Side-chain swaps in a minibinder against a Bacillota glutaredoxin

The target is a glutaredoxin from Bacillota, or possibly one domain of that protein. Its sequence is: MQFIYYPRCSTCLKALKKLKEQGLDVELRDIVQQTPSQEELLHWIQQNGQGIKPFFNTSGKLYREMNLKEKVKDMSEQEAALLLSQNGMLIKRPILVDDQNIYIGYQKEIYEK

The site spans helices and loops, with lysines and arginines set among small polar residues. The binder is a 76-residue minibinder that starts as: HRFRFFRNRRQRRRIYRILRRYYRRARRELGNVDLEDFVNYLEQEQEELAQFGFDFEDDDFLAELIDFIEEELGLQ

The two are predicted to dock like this:
């Protein structure tokens, strides 16, 4: 089970604290220094089955600067996976992922058991 | 008007007061928070905020909210 996060993101640190309080042992992965590959992201987008938008850090400065609100409307899954793999700060975080599940962003039902 | 969702002064003042209340809550829970941290905190509270017309699934609303917070609360 991997926990993919940005170390300077308060939401990510809160989520990690909640996992530790639950006694869950996770492999940590820095979303910038060890950015998910295009192949990984494409797989997760398809596995999640809700399109590309949940994978974008829409509250982030880079998302706004790149004018992605308009561009995402016409973007394919493969295009999104490539863009995100090249720009770790664009990726929605945290991500909790194992062989069977992927949880994008902070979800209270997952982190606040 | 620059904002489609916060068009008049009365509405903007109401939203500002709501945001200040949540900002204090975020500070108590998380400590120092920048713009992105605060917006993420608000998203976590979106069920409660829906009563005030917040719609985090609407990209135009989200973009406008972020601009409003940056300008009115001075967060970066």
């Amino acid at each position: 089970m991997q926990f993919i996060y940005y170390p300077r993101c308060s939401t990510c640190l809160k989520a990690l604290k909640k996992l530790k309080e639950q006694g869950l042992d996770v492999e940590l992965r820095d979303i910038v220094q060890q950015t998910p590959s295009q192949e990984e992201l494409l797989h997760w987008i398809q596995q999640n089955g809700q399109g590309i938008k949940p994978f974008f850090n829409t509250s982030g400065k880079l998302y706004r600067e790149m004018n992605l609100k308009e561009k995402v409307k016409d973007m394919s899954e493969q295009e999104a996976a490539l863009l995100l793999s090249q720009n770790g700060m664009l990726i929605k975080r945290p991500i909790l992922v194992d062989d069977q599940n992927i949880y994008i962003g902070y979800q209270k039902e997952i982190y606040e058991k | 008007h620059r904002f489609r969702f916060f068009r008049n002064r009365r509405q903007r003042r109401r939203i500002y007061r709501i945001l200040r209340r949540y900002y204090r809550r975020a500070r108590r829970e998380l400590g120092n928070v920048d713009l992105e941290d605060f917006v993420n905190y608000l998203e976590q509270e979106q069920e409660e905020l829906a009563q005030f017309g917040f719609d985090f699934e609407d990209d135009d609303f989200l973009a406008e909210l972020i601009d409003f917070i940056e300008e009115e609360l001075g967060l970066q």

Binder helix 1 meets target S10 and K14. Helix 2 reaches the same patch, the target loop from N57 to G60, and K92, R93, Y106 and K108. Helix 3 faces target K53, T58, S59, R64 and K69. All structures and effects described here come from computation, with none measured in the laboratory. Each trial alters the working design, meaning the best binder so far, and is compared with it.

Trial 1 is D37S/E45D, both in helix 2. D37 hydrogen-bonds to the backbone and side chain of target S10, and E45 forms a salt bridge with target K108. Predicted binding is much weaker. D45 keeps the bridge, but S37 only grazes target S10 and T11, and binder Q44 loses its hydrogen bond to T11. Position 37 looks the likelier cause, although the swaps are not tested separately.

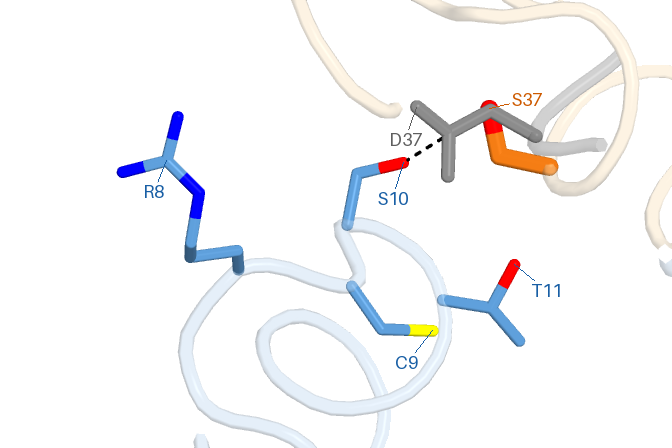
D37S beside target R8, C9, S10 and T11, with the old side chain gray, the new one orange and the target residues blue. Here and below, any dashes link polar atoms that lie close in one sampled model; a bond that most other predictions lack is treated as absent in the text.

Trial 2, E43Q, replaces the helix 2 glutamate that pairs with target K92. The result is weaker predicted binding. Q43 and binder N40 both hydrogen-bond to K92, while binder Q44 loses its bonds to target T11 and K14. Neutral hydrogen bonds appear to be an incomplete substitute for the charge pair.

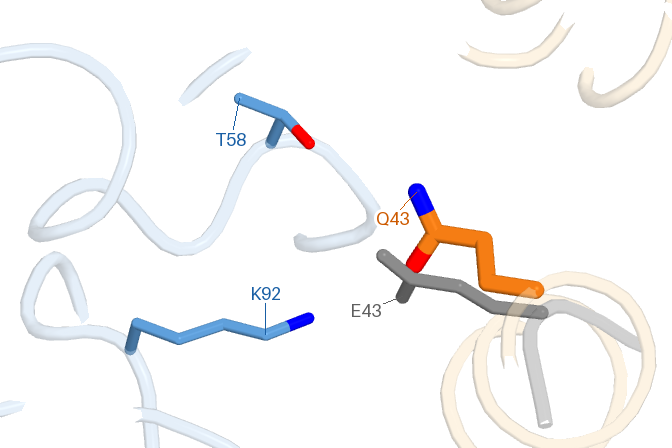
E43Q with target T58 and K92.

In trial 3, D59Q changes a helix 3 aspartate that bridges to target K53 and lies against K69. Predicted binding becomes far weaker. Q59 touches both lysines but cannot form a salt bridge, which suggests that the negative charge matters more than contact alone.

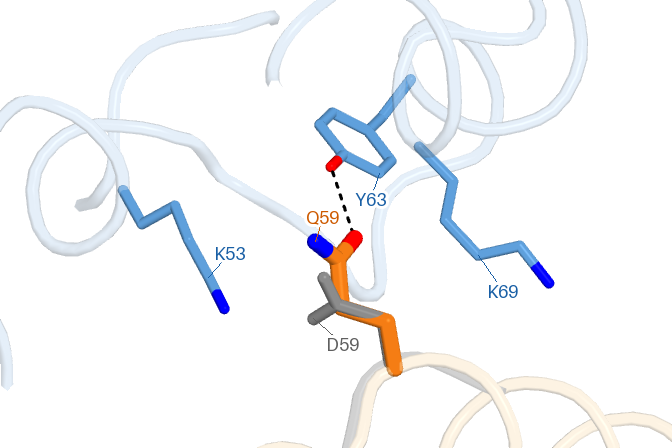
D59Q with target K53, Y63 and K69.

Trial 4 is E57W, at a binder loop residue whose backbone hydrogen-bonds to target K53. This variant is predicted to bind much more weakly. W57 finds no lasting partner, although binder D59 gains a hydrogen bond to target Y63. Tryptophan has the same backbone atoms, so the harm may come from a changed loop shape or from less negative charge near the lysine.

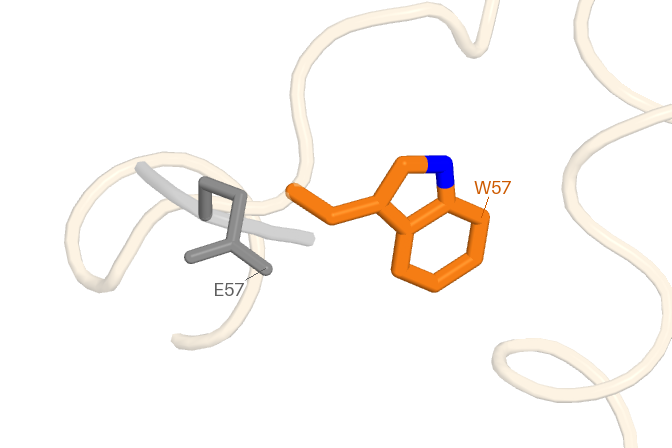
E57W, with no target residue near enough to be drawn.

Trial 5, A63D, alters a helix 3 alanine that only brushes target K69. Predicted binding is stronger, and the swap enters the working design. D63 forms salt bridges with target R64 and K69, while binder E36 stops resting on target S59. The gain probably comes from placing a carboxylate within reach of basic side chains to which a methyl group offers little.

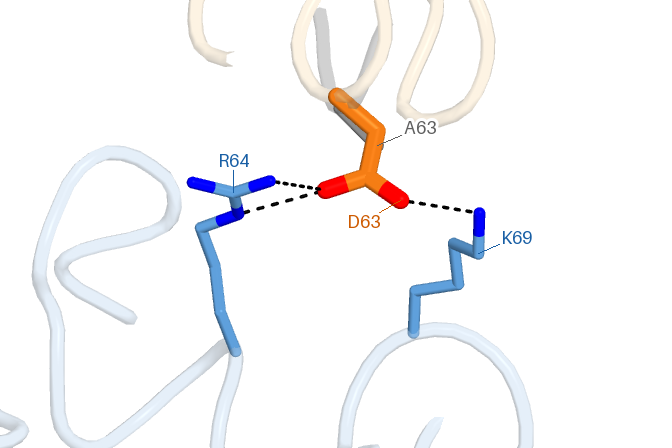
A63D with target R64 and K69.

Trial 6 makes E36W in helix 2, where the glutamate hydrogen-bonds to target N57, touches G60 and pairs with R93. Predicted binding weakens. W36 lies across target S59, G60, K61 and R64, but the glutamate's polar contacts are gone, as are the hydrogen bonds from binder D37 to target S10. The ring's packing seems not to repay these losses.

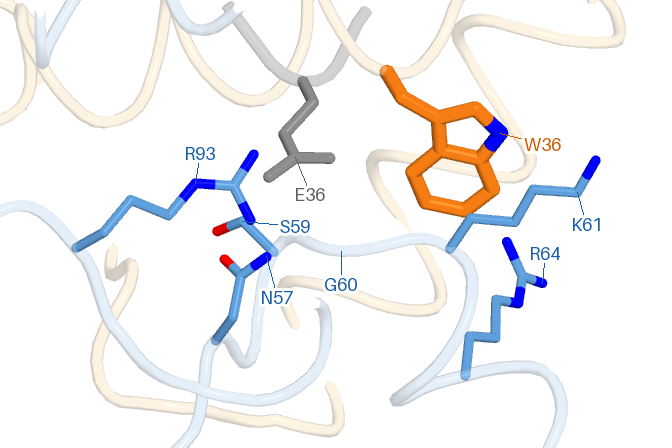
E36W with target N57, S59, G60, K61, R64 and R93.

Trial 7 is D67W. In the working design, this helix 3 aspartate forms a salt bridge with target R64. The swap gives weaker predicted binding. W67 makes no stable contact, and binder D63 also loses its bridge to R64, so the two aspartates may cooperate in holding that arginine.

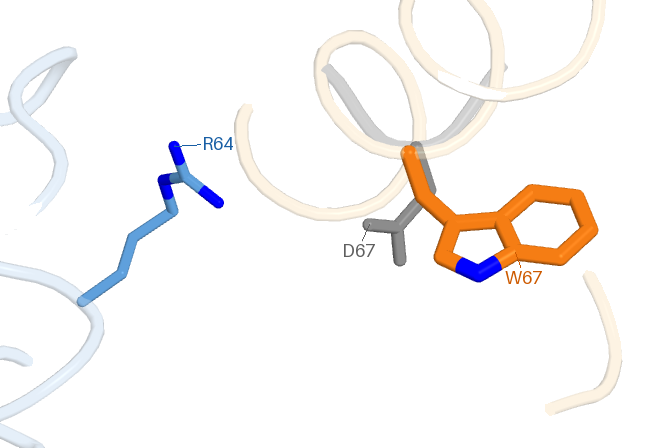
D67W with target R64.

Trial 8 is the pair D37E/E70H. D37 is hydrogen-bonded to target S10, while E70 in helix 3 by now only skims target R64. Predicted binding is essentially unchanged, and neither swap is kept. E37 makes glancing contact with target R8 and S10, and H70 has no consistent partner. The contacts do not explain why losing the S10 bonds costs so little, though retaining the negative charge at 37 may help.

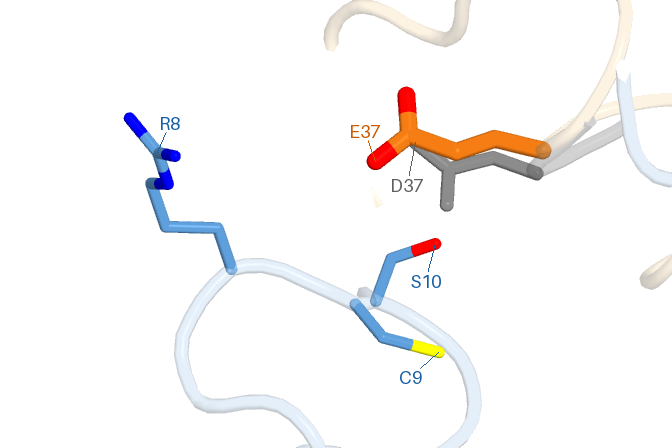
D37E with target R8, C9 and S10.

In trial 9, D59V replaces the aspartate that pairs with target K53, touches K69 and now also hydrogen-bonds to Y63. Much weaker predicted binding follows. V59 retains only the contact with K69. Its hydrocarbon side chain can supply neither the salt bridge nor the hydrogen bond, which likely accounts for the drop.

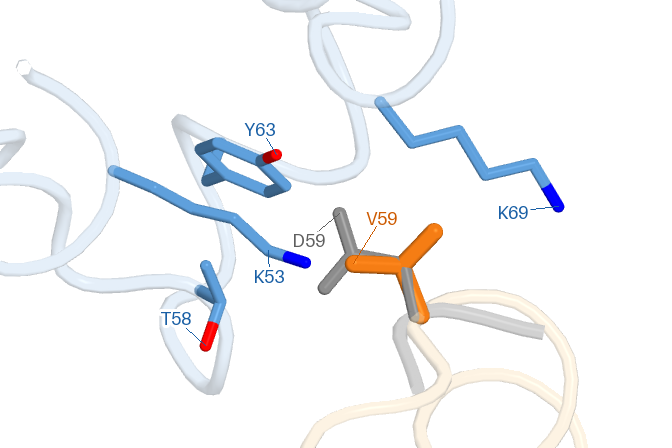
D59V with target K53, T58, Y63 and K69.

Trial 10, I66D, changes the helix 3 isoleucine that sits against target S59 and R64. Predicted binding is far weaker. The variant cannot be placed reliably on the target, so its contacts are unknown. A plausible reading is that this spot needs nonpolar packing and cannot accommodate a charge, even with an arginine nearby.

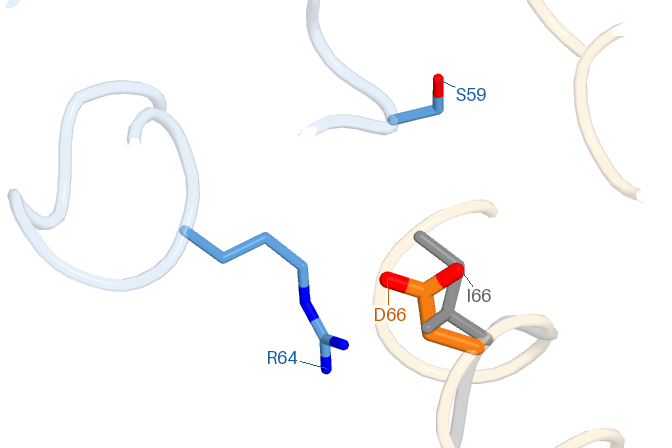
I66D with target S59 and R64, the variant overlaid on the earlier design's pose.

Trial 11 is Q44H in helix 2. The glutamine hydrogen-bonds to target T11 and K14 and rests on Y106. With histidine, predicted binding is weaker. H44 keeps the tyrosine contact but neither hydrogen bond, perhaps because a rigid ring cannot put its polar atoms where the flexible amide does.

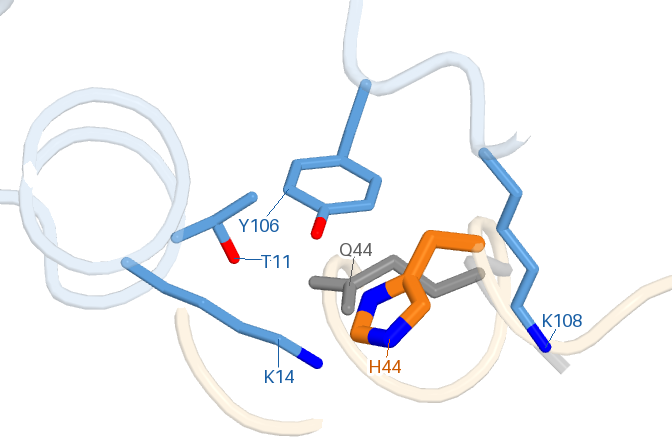
Q44H with target T11, K14, Y106 and K108.

Trial 12 makes D60E/I66W in helix 3, where D60 pairs with target K69 and I66 contacts S59 and R64. Predicted binding weakens sharply. E60 preserves the salt bridge, and W66 hydrogen-bonds to the target S59 backbone and spreads over G60, K61 and R64. Farther off, binder D37 loses its bonds to target S10, and binder L30 leaves target K14. The bulky ring may shift the whole binder, though a cost from D60E cannot be excluded.

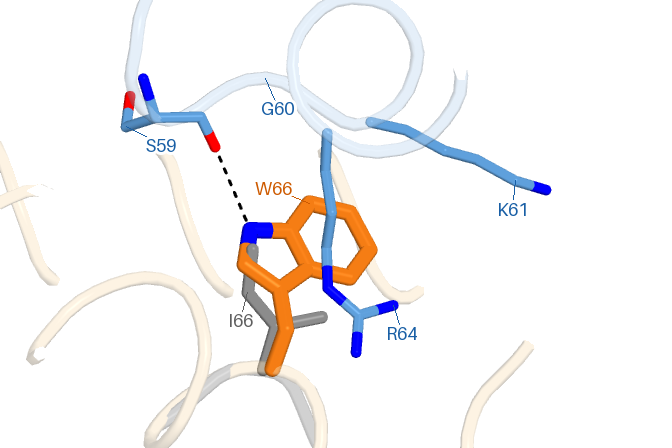
I66W with target S59, G60, K61 and R64, the old binder overlaid on the new pose.

Trial 13, D37A/E45Q, replaces the acids that engage target S10 and K108, respectively. The pair leaves predicted binding much weaker. No trustworthy model of the complex emerges. Alanine has no side-chain hydrogen bonds to offer and glutamine cannot form a salt bridge, so either swap or both could be responsible.

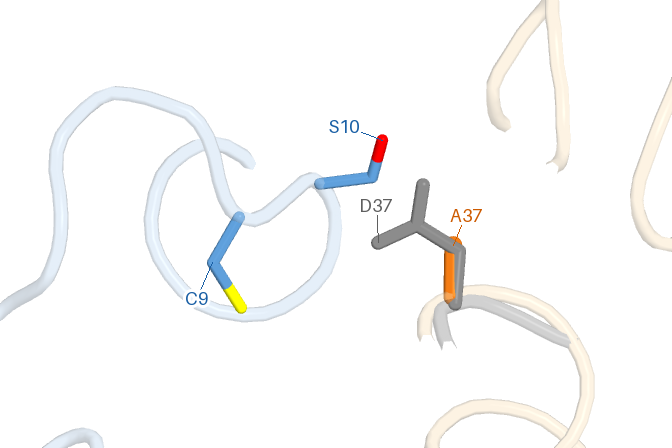
D37A with target C9 and S10, the variant overlaid on the earlier design's pose.

Trial 14 is D37F alone, at the aspartate that hydrogen-bonds to target S10. Predicted binding is far weaker. F37 lies against target S10 and T11 without bonding to them, and binder Q44 loses its hydrogen bond to T11. Aromatic packing apparently cannot stand in for a carboxylate at this polar patch.

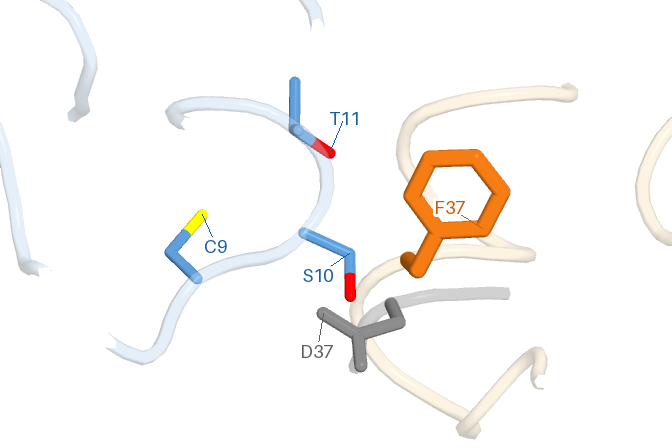
D37F with target C9, S10 and T11.

In trial 15, D59N puts an amide in place of the acid that contacts target K53, Y63 and K69. Predicted binding comes out weaker. N59 merely touches K53, and binder E29 and L30 lose contact with target K14. Binder D63 picks up a salt bridge to K53, which may be why the penalty is milder than with glutamine or valine. Since asparagine nearly matches aspartate in shape, charge is the likely requirement.

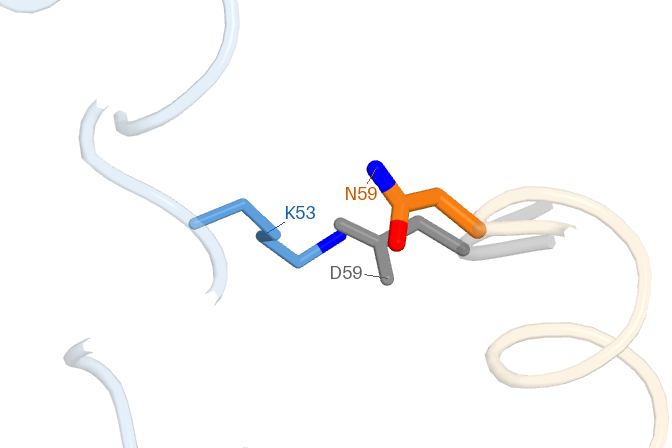
D59N with target K53, the old binder overlaid on the new pose.

Trial 16 is D37E/D63L. D37 bonds to target S10, and D63 bridges to target R64 and K69. Together the swaps make predicted binding much weaker. E37 keeps the S10 hydrogen bonds this time, L63 only leans on R64 and K69, and binder Q44 loses its bonds to target T11 and K14. Because D37E is tolerated alongside E70H, suspicion falls on the lost charge at 63, although D63L is not tested alone.

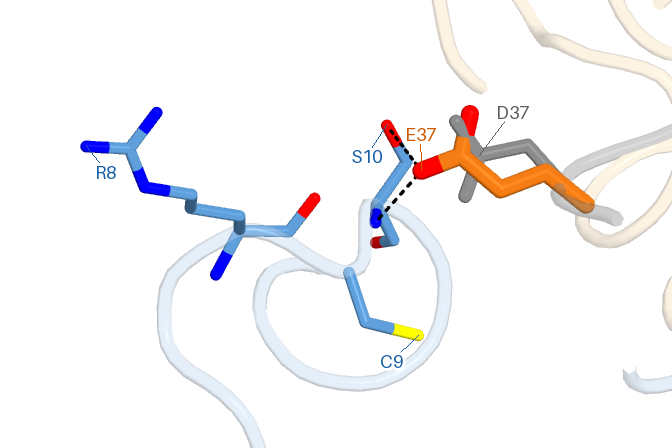
D37E with target R8, C9 and S10.

Trial 17, E45W, replaces the salt-bridge partner of target K108. The variant shows weaker predicted binding. W45 hardly reaches the lysine, and binder Q44 loses its bond to target T11. The ring seems to find nothing that compensates for the missing charge pair.

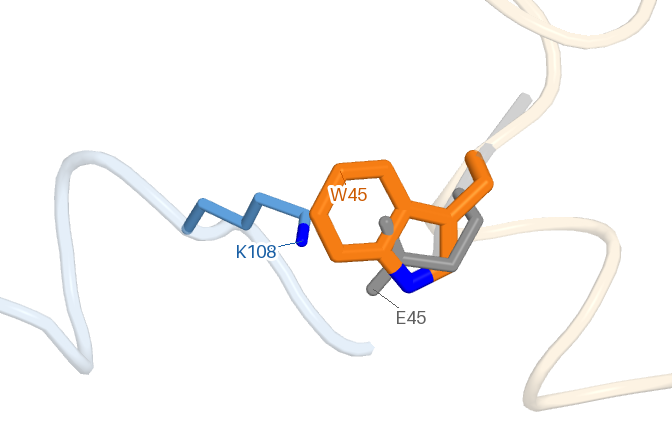
E45W with target K108.

Trial 18 is L30M/N40S. L30 in helix 1 rests against target S10 and K14, and N40 in helix 2 hydrogen-bonds to target S59. Predicted binding becomes stronger, and both swaps join the working design. M30 touches the same residues as the leucine, while S40 bonds to target T11 instead of S59. Flexible methionine may fit more comfortably, or serine may have the better partner, but the two contributions cannot be separated.

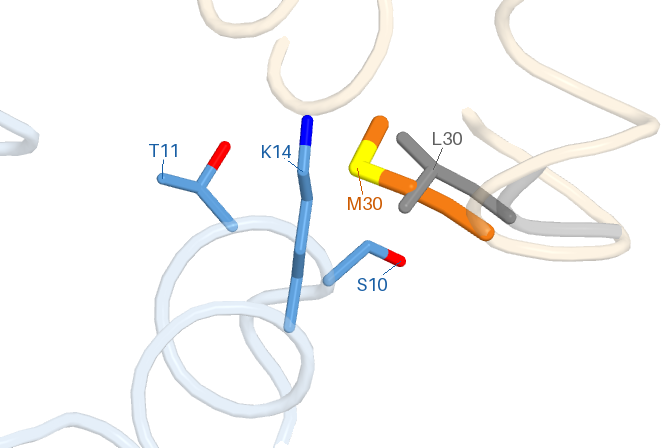
L30M with target S10, T11 and K14.

Trial 19, D37N, turns the aspartate bonded to target S10 into its amide. Predicted binding is much weaker. N37 scarcely contacts S10, and binder M30 comes away from target S10 and K14. So large an effect from a side chain of similar shape points to the carboxylate itself, consistent with glutamate being the only replacement tolerated in any trial.

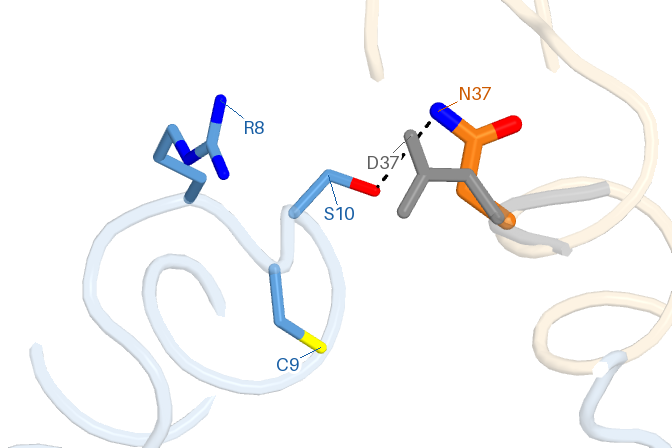
D37N with target R8, C9 and S10.

The best design overall is that of trial 18, carrying L30M/N40S/A63D. Its predicted binding is much stronger than the starting design's, and its interface is modelled with confidence. Its sequence is: HRFRFFRNRRQRRRIYRILRRYYRRARREMGNVDLEDFVSYLEQEQEELAQFGFDFEDDDFLDELIDFIEEELGLQ

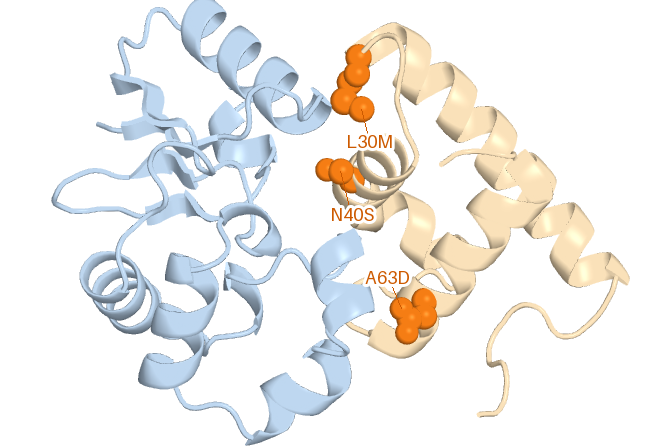
The final complex, with the target pale blue, the binder pale orange and the side chains that differ from the start as orange spheres.

The predictions favor a binder that meets this basic surface with well-placed acids. On helix 3, these are D59 for target K53 and Y63, D63 for R64 and K69, and D67 for R64, with D60 also pairing with K69. On helix 2, they are E36 for target N57 and R93, E43 for K92, and E45 for K108. Binder position 37 also calls for an acid, with aspartate hydrogen-bonding to target S10.

Among the uncharged binder positions, the predictions favor glutamine at 44 for target T11 and K14, and a medium-sized nonpolar side chain such as isoleucine at 66 against target S59 and R64. Methionine at 30 and serine at 40 are favored as a pair. They argue against neutralizing the interface acids, above all D37 and D59, even with look-alike amides. They also disfavor an acid at 66, and large aromatic rings in place of the polar contacts or the compact packing of I66.